The starting design is a 124-residue nanobody modelled against a sensor histidine kinase from Brachyspira, possibly a single domain of that protein. It sits along the target's strands, held mainly by its CDR1 and CDR3 loops. All structures and outcomes here are computed predictions, not laboratory measurements.

Target sequence: MLTIITDNSLFFIEKPMHIYKADINGLSINKYNLIIEDDKKYKFFILSSDCVDTIDRGYTELRDKIINKNNNNIKTDLVIDFTNYK

Starting nanobody: QVQLVESGGGLVQAGGSLRLSCAASRRTFNLVMRAWFRQAPGKEREFVAKIDYFRDETTYGDSVKGRFTISRDNAEYLVYLQMDSLKPEDTAVYYCAASNVWRDGNEPENFNYWGQGTQVTVSS

In silico complex, binder last:
Amino acid sequence: MLTIITDNSLFFIEKPMHIYKADINGLSINKYNLIIEDDKKYKFFILSSDCVDTIDRGYTELRDKIINKNNNNIKTDLVIDFTNYK
Amino acid sequence: QVQLVESGGGLVQAGGSLRLSCAASRRTFNLVMRAWFRQAPGKEREFVAKIDYFRDETTYGDSVKGRFTISRDNAEYLVYLQMDSLKPEDTAVYYCAASNVWRDGNEPENFNYWGQGTQVTVSS
């Protein structure tokens, strides 16, 4: 299970399947987005920003923490804090 | 942390029009679904209209299609429901709803933020 803390949400994602960046023009307050999709095809919008660097850094941090958990056989659930993330 | 506030409800005669507004308390959040639901006394909450920002589409309940229009303003934190050709059957409490998780479908369980509701009464 992956736990994500944001400024306005606490997400509990039991079976994350896909982590990706998406640009959503004209319909979002913020253009650039970091998204986690689960096994039910639910899409959790983890970060949204008009600054692409914020999303790129958020993606890299999330990816690296997942790789580190797997490479070091860490058995506890992963908790990632994106509060006040700029 | 997100609060939704509806306004624009009231009493209107059949055939008339009303415009409901929904304001969100925070402008930096990533609401990917915005919707209206309604509930008449003794009935279950009914889907009215939705903006799906991920698919770039709007969806309407069968009972309101062609009469109601969901829209948003340029500030992107306000959502409207334009209600035309109102009928006594449209009398209900209207709720604004939103989600920062995209889920397919129009069930109330797909939405995790709700307003307190605004009363719309259509007299014959």

Numbering is sequential along each chain, not an antibody scheme. In CDR1, Asn30 and Val32 meet target Phe45. In CDR2, Tyr53 rests on target Leu27 and Phe54 on target Lys43. CDR3, from Asn100 to Arg103, covers the target's Ser9, Phe11 and Tyr42 through Phe44.

## Trial 1: N30G and F54L

Does binding rise after N30G and F54L? Prediction: No, it falls sharply.

The binder's Asn30 hydrogen-bonds to target Ser48 and the Phe45 backbone. Glycine removes that side chain, while leucine replaces the ring lying on target Lys43. The variant has no reliable placement, and either loss could be responsible. The starting design remains the parent.

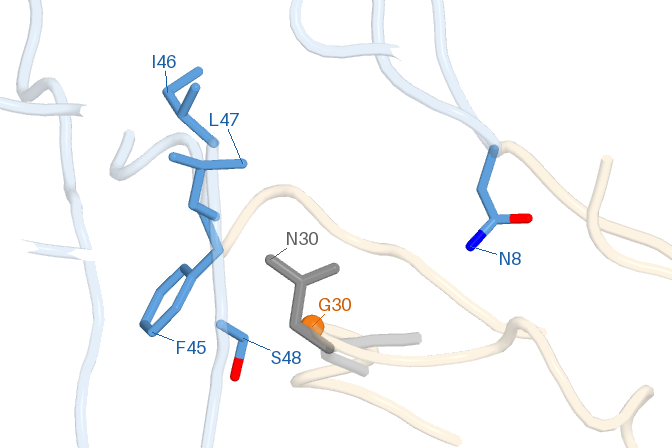
N30G near target Asn8 and Phe45 through Ser48, with old side chains in gray, new in orange and target residues in blue. In every panel, a dashed line is a polar contact in that particular model; the text follows the consensus of the predictions, so the two can differ.

## Trial 2: N30V and W102E

Should you prioritize N30V with W102E when choosing binders to make? Prediction: No, deprioritize it; binding falls.

Valine cannot reproduce asparagine's side-chain hydrogen bonds. The binder's Trp102 pairs backbones with target Lys43 and lies against it; glutamate offers a complementary charge but much less surface. No convincing complex forms to show which change matters.

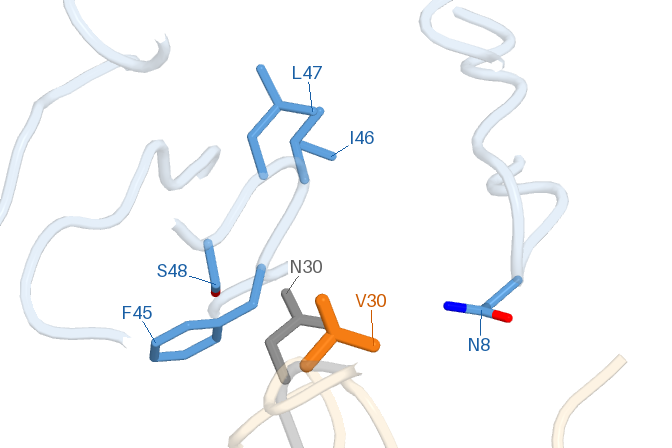
N30V beside target Asn8 and Phe45 through Ser48.

## Trial 3: V32N, F54Y and R103Y

Does the variant with V32N, F54Y and R103Y hold the target as well as before? Prediction: No, it holds far less well.

The original residues touch target Phe45, Lys43 and Tyr42, respectively. Polar asparagine may be a poor partner for the Phe45 ring, but the new contacts are too uncertain to tell.

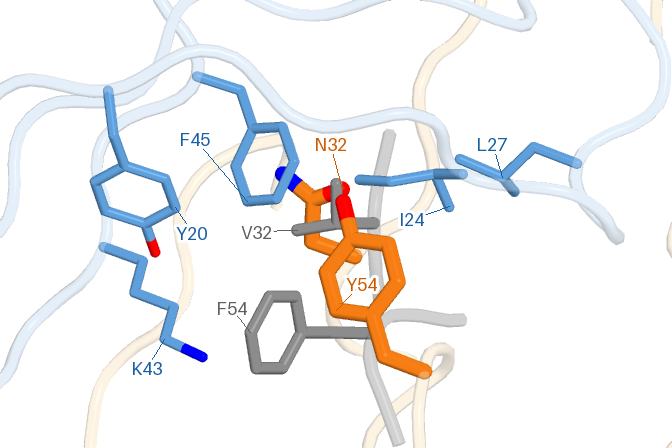
F54Y and V32N with target Tyr20, Lys43 and Phe45.

## Trial 4: V32P and F54Y

Is V32P with F54Y a gain-of-binding variant? Prediction: No, the effect is about neutral.

Proline keeps valine's nonpolar contact with target Phe45. Tyrosine stays on target Lys43, reaches Ile24 and adds a hydrogen bond to Tyr20. These extra contacts bring no clear benefit, so the parent is unchanged.

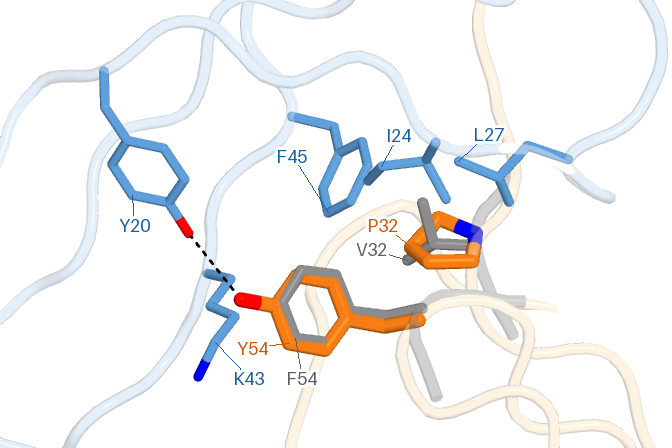
F54Y and V32P among target Tyr20, Ile24, Lys43 and Phe45.

## Trial 5: V32P and V101I

Do V32P and V101I hurt binding? Prediction: No, they help.

Pro32 again meets target Phe45. Ile101 keeps valine's contacts with target Phe11 and Phe44, where its extra carbon may improve the fit. Elsewhere, binder Asn30 stops packing against Phe45 but gains hydrogen bonds to the target's Asn33 and Asn30 backbone, and framework Tyr77 reaches target Ile29. Both replacements enter the new parent.

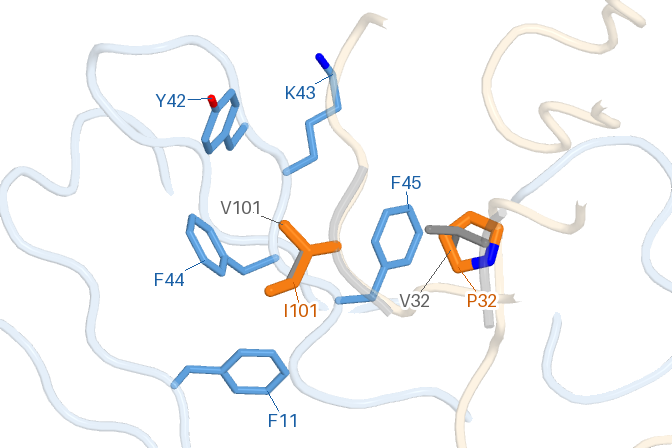
V101I and V32P with target Phe11, Phe44 and Phe45.

## Trial 6: F29S and N112R

Does binding rise after F29S and N112R? Prediction: Yes, it rises.

Phe29 leans on target Asn8, whereas Ser29 hydrogen-bonds to the target's Phe45 backbone and nestles against Phe45 and Leu47. The smaller residue may let CDR1 settle closer, since binder Thr28 now pairs backbones with target Ser48. Arg103 also gains a hydrogen bond to target Tyr42. Binder position 112, previously without a stable contact, just grazes target Ser9 through Phe11. Both replacements are carried forward.

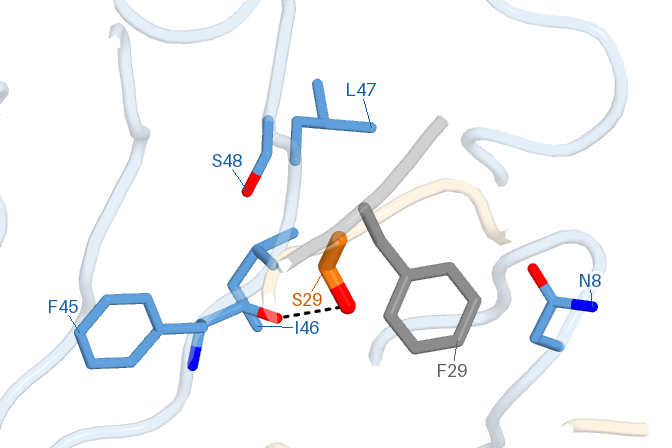
F29S with target Asn8, Phe45, Leu47 and Ser48.

## Trial 7: R27Y and N100A

Does R27Y with N100A deserve priority? Prediction: No, binding falls steeply.

The binder's Asn100 hydrogen-bonds to target Ser9, touches Phe11 and pairs backbones with Phe45. Alanine lacks its polar side chain, a plausible cost. However, Arg27, which rests on target Asn8, changes too, and the variant's position is unresolved.

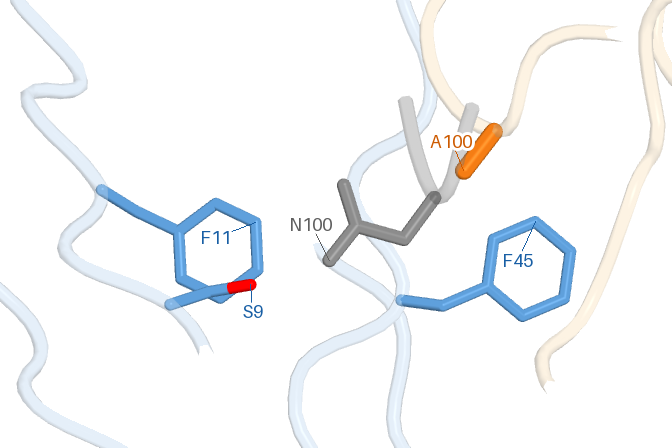
N100A beside target Ser9, Phe11 and Phe45.

## Trial 8: N30D, P32G and I101L

With N30D, P32G and I101L, does the binder hold on just as well? Prediction: No, its hold is much weaker.

No dependable pose emerges. Aspartate adds charge and removes a donor from the hydrogen-bond network around target Asn33 and Ser48. Glycine removes the ring touching target Phe45, and leucine reshapes the side chain facing target Phe11 and Phe44. Any of these could contribute.

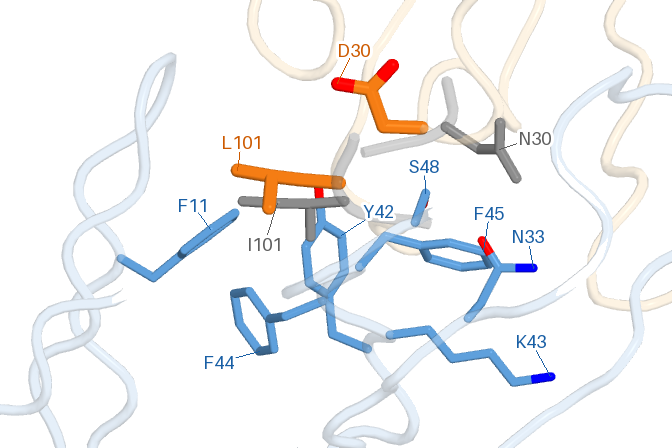
N30D and I101L with target Phe11, Asn33, Phe44 and Ser48.

## Trial 9: S29R and I101L

Should S29R with I101L count as a gain of binding? Prediction: No, it is a large loss.

Arginine may be too bulky for serine's place against target Phe45 and Leu47. Leucine branches differently from isoleucine and may fit target Phe11 and Phe44 less well. Without a trustworthy complex, both remain inferences.

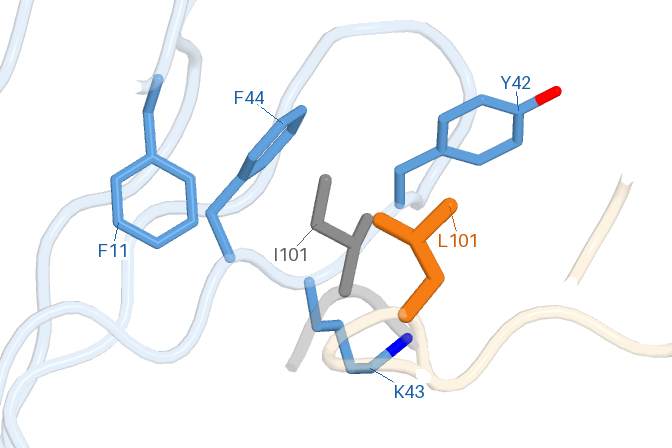
I101L laid onto the parent's pose, near target Phe11 and Tyr42 through Phe44.

## Trial 10: R27E, F54E and N100M

Do R27E, F54E and N100M hurt binding? Prediction: Yes, badly.

The replacements reverse a charge beside target Asn8, put a carboxylate where a ring meets target Lys43 and Phe45, and remove the amide near target Ser9. The variant finds no clear seat, so their effects cannot be separated.

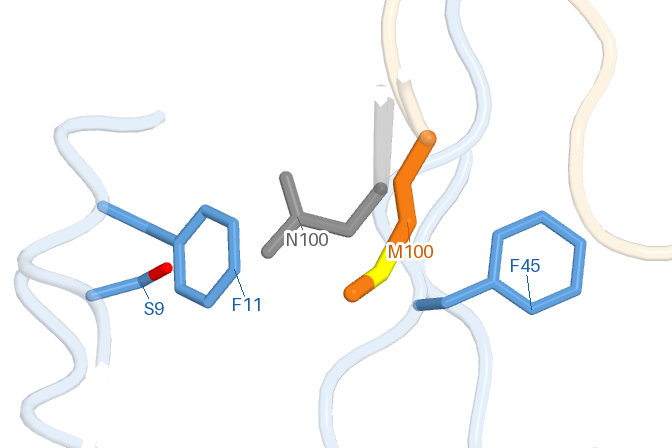
N100M beside target Ser9, Phe11 and Phe45.

## Trial 11: T28R, F54Y and W102F

Does binding rise with T28R, F54Y and W102F? Prediction: No, it drops sharply.

The binder's Thr28 sits against target Asp7 and bonds to Asn8 and Ser48, a spot arginine might crowd. Both aromatic replacements alter residues lying on target Lys43. The new arrangement is too uncertain to identify a cause.

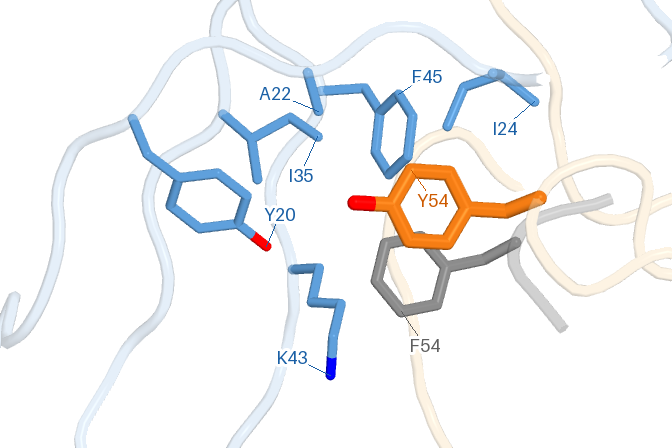
F54Y overlaid on the parent's pose, with target Tyr20, Ile24, Lys43 and Phe45.

## Trial 12: F54N and R112W

Should F54N with R112W be high on the list to make? Prediction: No, binding falls a long way.

Asparagine gives up the hydrophobic ring against target Lys43 and Phe45, while tryptophan adds rigid bulk where arginine only brushes target Ser9 through Phe11. Either might explain why no well-defined complex appears.

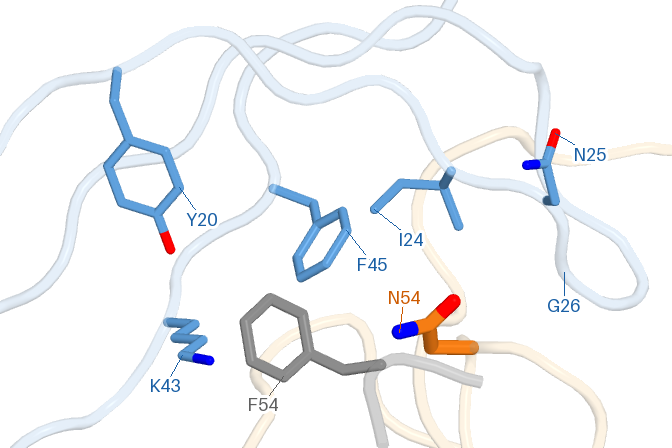
F54N near target Tyr20, Ile24, Lys43 and Phe45.

## Trial 13: T28A and F54Y

Does the variant with T28A and F54Y keep its grip? Prediction: No, it holds far less well.

Alanine drops threonine's hydroxyl beside target Asn8, and tyrosine adds one to the ring on target Lys43 and Phe45. No reliable pose results. F54Y is tolerated in trial 4, so any harm from it would seem to depend on the surrounding sequence.

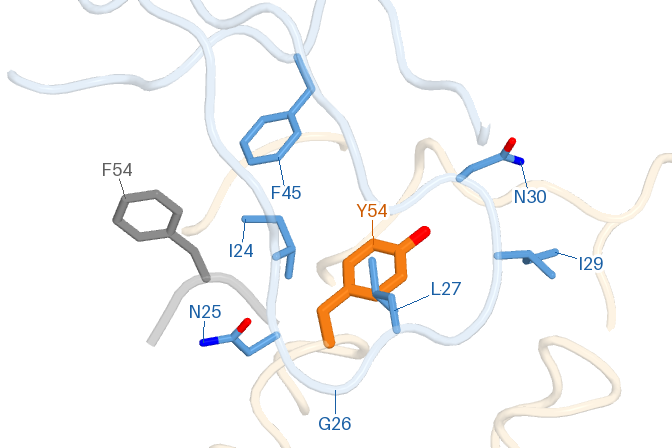
F54Y laid onto the parent's pose, near target Ile24, Leu27 and Phe45.

## Trial 14: R103F and Y113H

Is R103F with Y113H a gain-of-binding variant? Prediction: No, it loses binding.

Phe103 still lies against target Tyr42 but lacks arginine's hydrogen bond to it. His113 loses tyrosine's bond to target Ser9 and makes no lasting contact. A new contact between binder Ile101 and target Tyr42 apparently does not compensate.

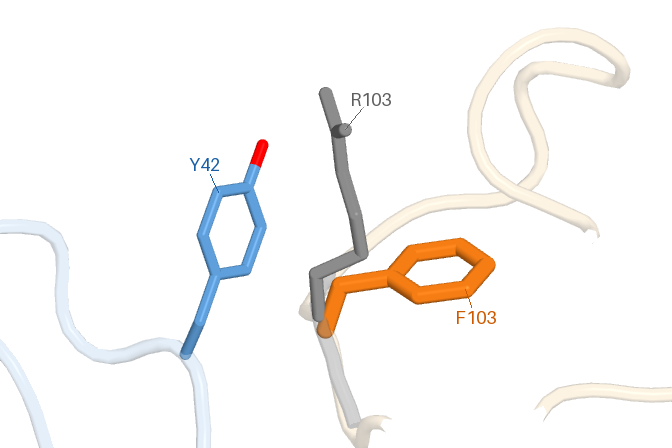
R103F beside target Tyr42.

## Trial 15: R27Y and I101L

Do R27Y and I101L hurt binding? Prediction: Yes, severely.

The parent's Arg27 touches target Asn8, and its Ile101 meets target Phe11 and Phe44; the variant cannot be placed with confidence. Each design containing I101L fares poorly, which suggests that branching matters here, although leucine is never tested alone.

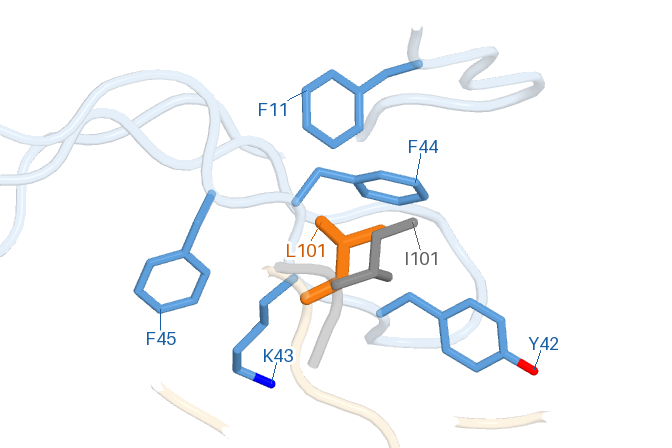
I101L overlaid on the parent's pose, with target Phe11 and Tyr42 through Phe45.

## Trial 16: P32G, F54Y and R112Q

Does binding improve after P32G, F54Y and R112Q? Prediction: No, it falls heavily.

Glycine removes proline's surface against target Phe45 and may loosen CDR1. Tyrosine alters another partner of Phe45, while glutamine replaces an arginine that only skims the target. There is no dependable new structure to distinguish these effects.

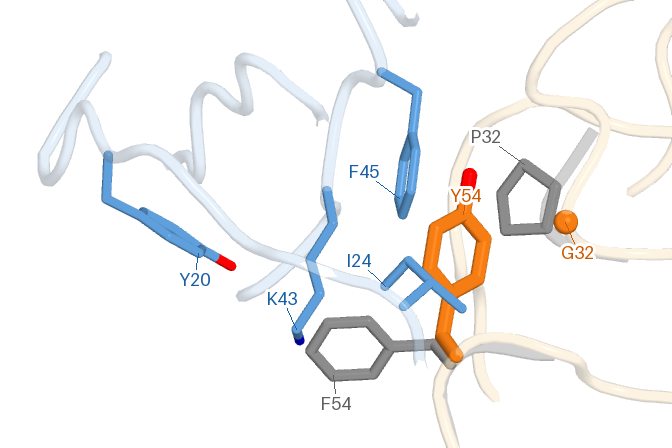
F54Y and P32G laid onto the parent's pose, with target Tyr20, Ile24, Lys43 and Phe45.

## Trial 17: T28S, S29A and P32I

Should you prioritize T28S, S29A and P32I together? Prediction: No, binding falls.

Ile32 preserves the contact with target Phe45, but the loop before it appears to loosen. Ser28 loses threonine's hydrogen bonds and merely grazes target Asn8, while Ala29 gives up serine's hold on target Phe45 and Leu47. Binder Asn30 also loses part of its network. New CDR3 contacts with target Tyr42 and the Lys40 backbone seem insufficient to offset this.

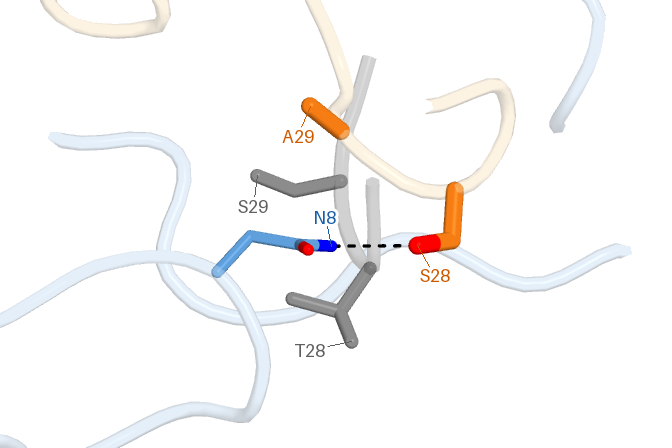
T28S and S29A near target Asn8, with the parent laid onto the new pose.

## Trial 18: T28A, F54V and Y113H

With T28A, F54V and Y113H, does the binder hold on as well as before? Prediction: Yes, and even better.

Ala28 loses threonine's side-chain bond to target Asn8 and its contact with Asp7, but keeps the backbone bonds to Asn8 and Ser48. Val54 still meets target Lys43 and Phe45, and His113 again loses the bond to target Ser9. Meanwhile, binder Ser29 reaches target Ile46, and Ile101 reaches target Tyr42.

T28A and Y113H each appear in an earlier losing variant, so compact valine is a plausible source of the gain, though it is not isolated. All three replacements are kept.

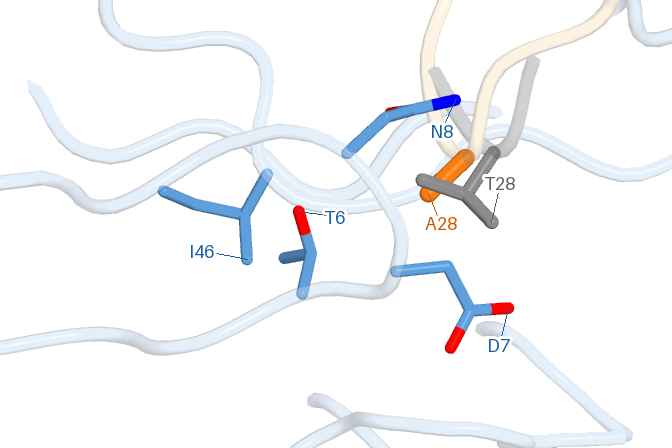
T28A with target Thr6, Asp7, Asn8 and Ile46.

## The resulting design

The best design overall comes from trial 18: QVQLVESGGGLVQAGGSLRLSCAASRRASNLPMRAWFRQAPGKEREFVAKIDYVRDETTYGDSVKGRFTISRDNAEYLVYLQMDSLKPEDTAVYYCAASNIWRDGNEPENFRHWGQGTQVTVSS

It carries T28A, F29S, V32P, F54V, V101I, N112R and Y113H. It is predicted to bind far better than the start, with moderate confidence in the modelled interface.

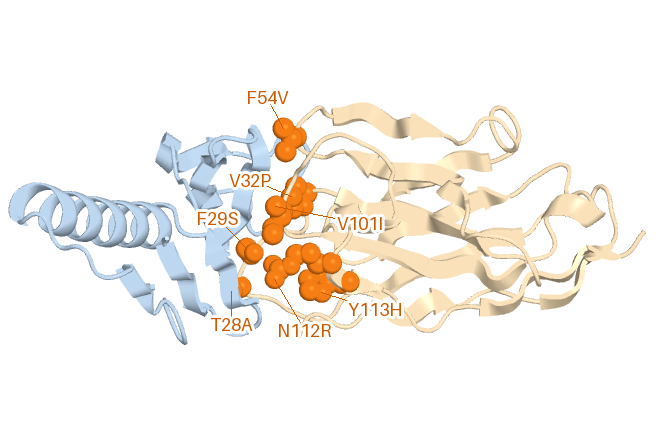
The final complex, with the target in pale blue, the binder in pale orange and side chains that differ from the start as orange spheres.

## What this target wants

The predictions favor a binder that hydrogen-bonds along the target's backbone at Lys43, Phe45 and Ser48 while covering the neighboring aromatic rings. In CDR1, that means alanine at 28 bonding through its backbone, a small polar serine at 29, asparagine at 30, and a nonpolar proline at 32 against target Phe45. At CDR2 position 54, a compact hydrophobic side chain is enough.

In CDR3, they favor Asn100 beside target Ser9, Ile101 against target Phe11 and Phe44, Trp102 over target Lys43, and Arg103 bonding to target Tyr42. Arg112 ends up bonding to the target's Leu10 backbone, while the hydrogen bond from binder position 113 appears dispensable.

The predictions discourage replacing the binder's Asn30 or Asn100, and putting arginine at 28 or 29, glycine or asparagine at 32, or leucine at 101. Polar or charged residues at 54 never feature in an improvement. Since every replacement is tested in combination, these are patterns to guide a design, not verdicts on single residues.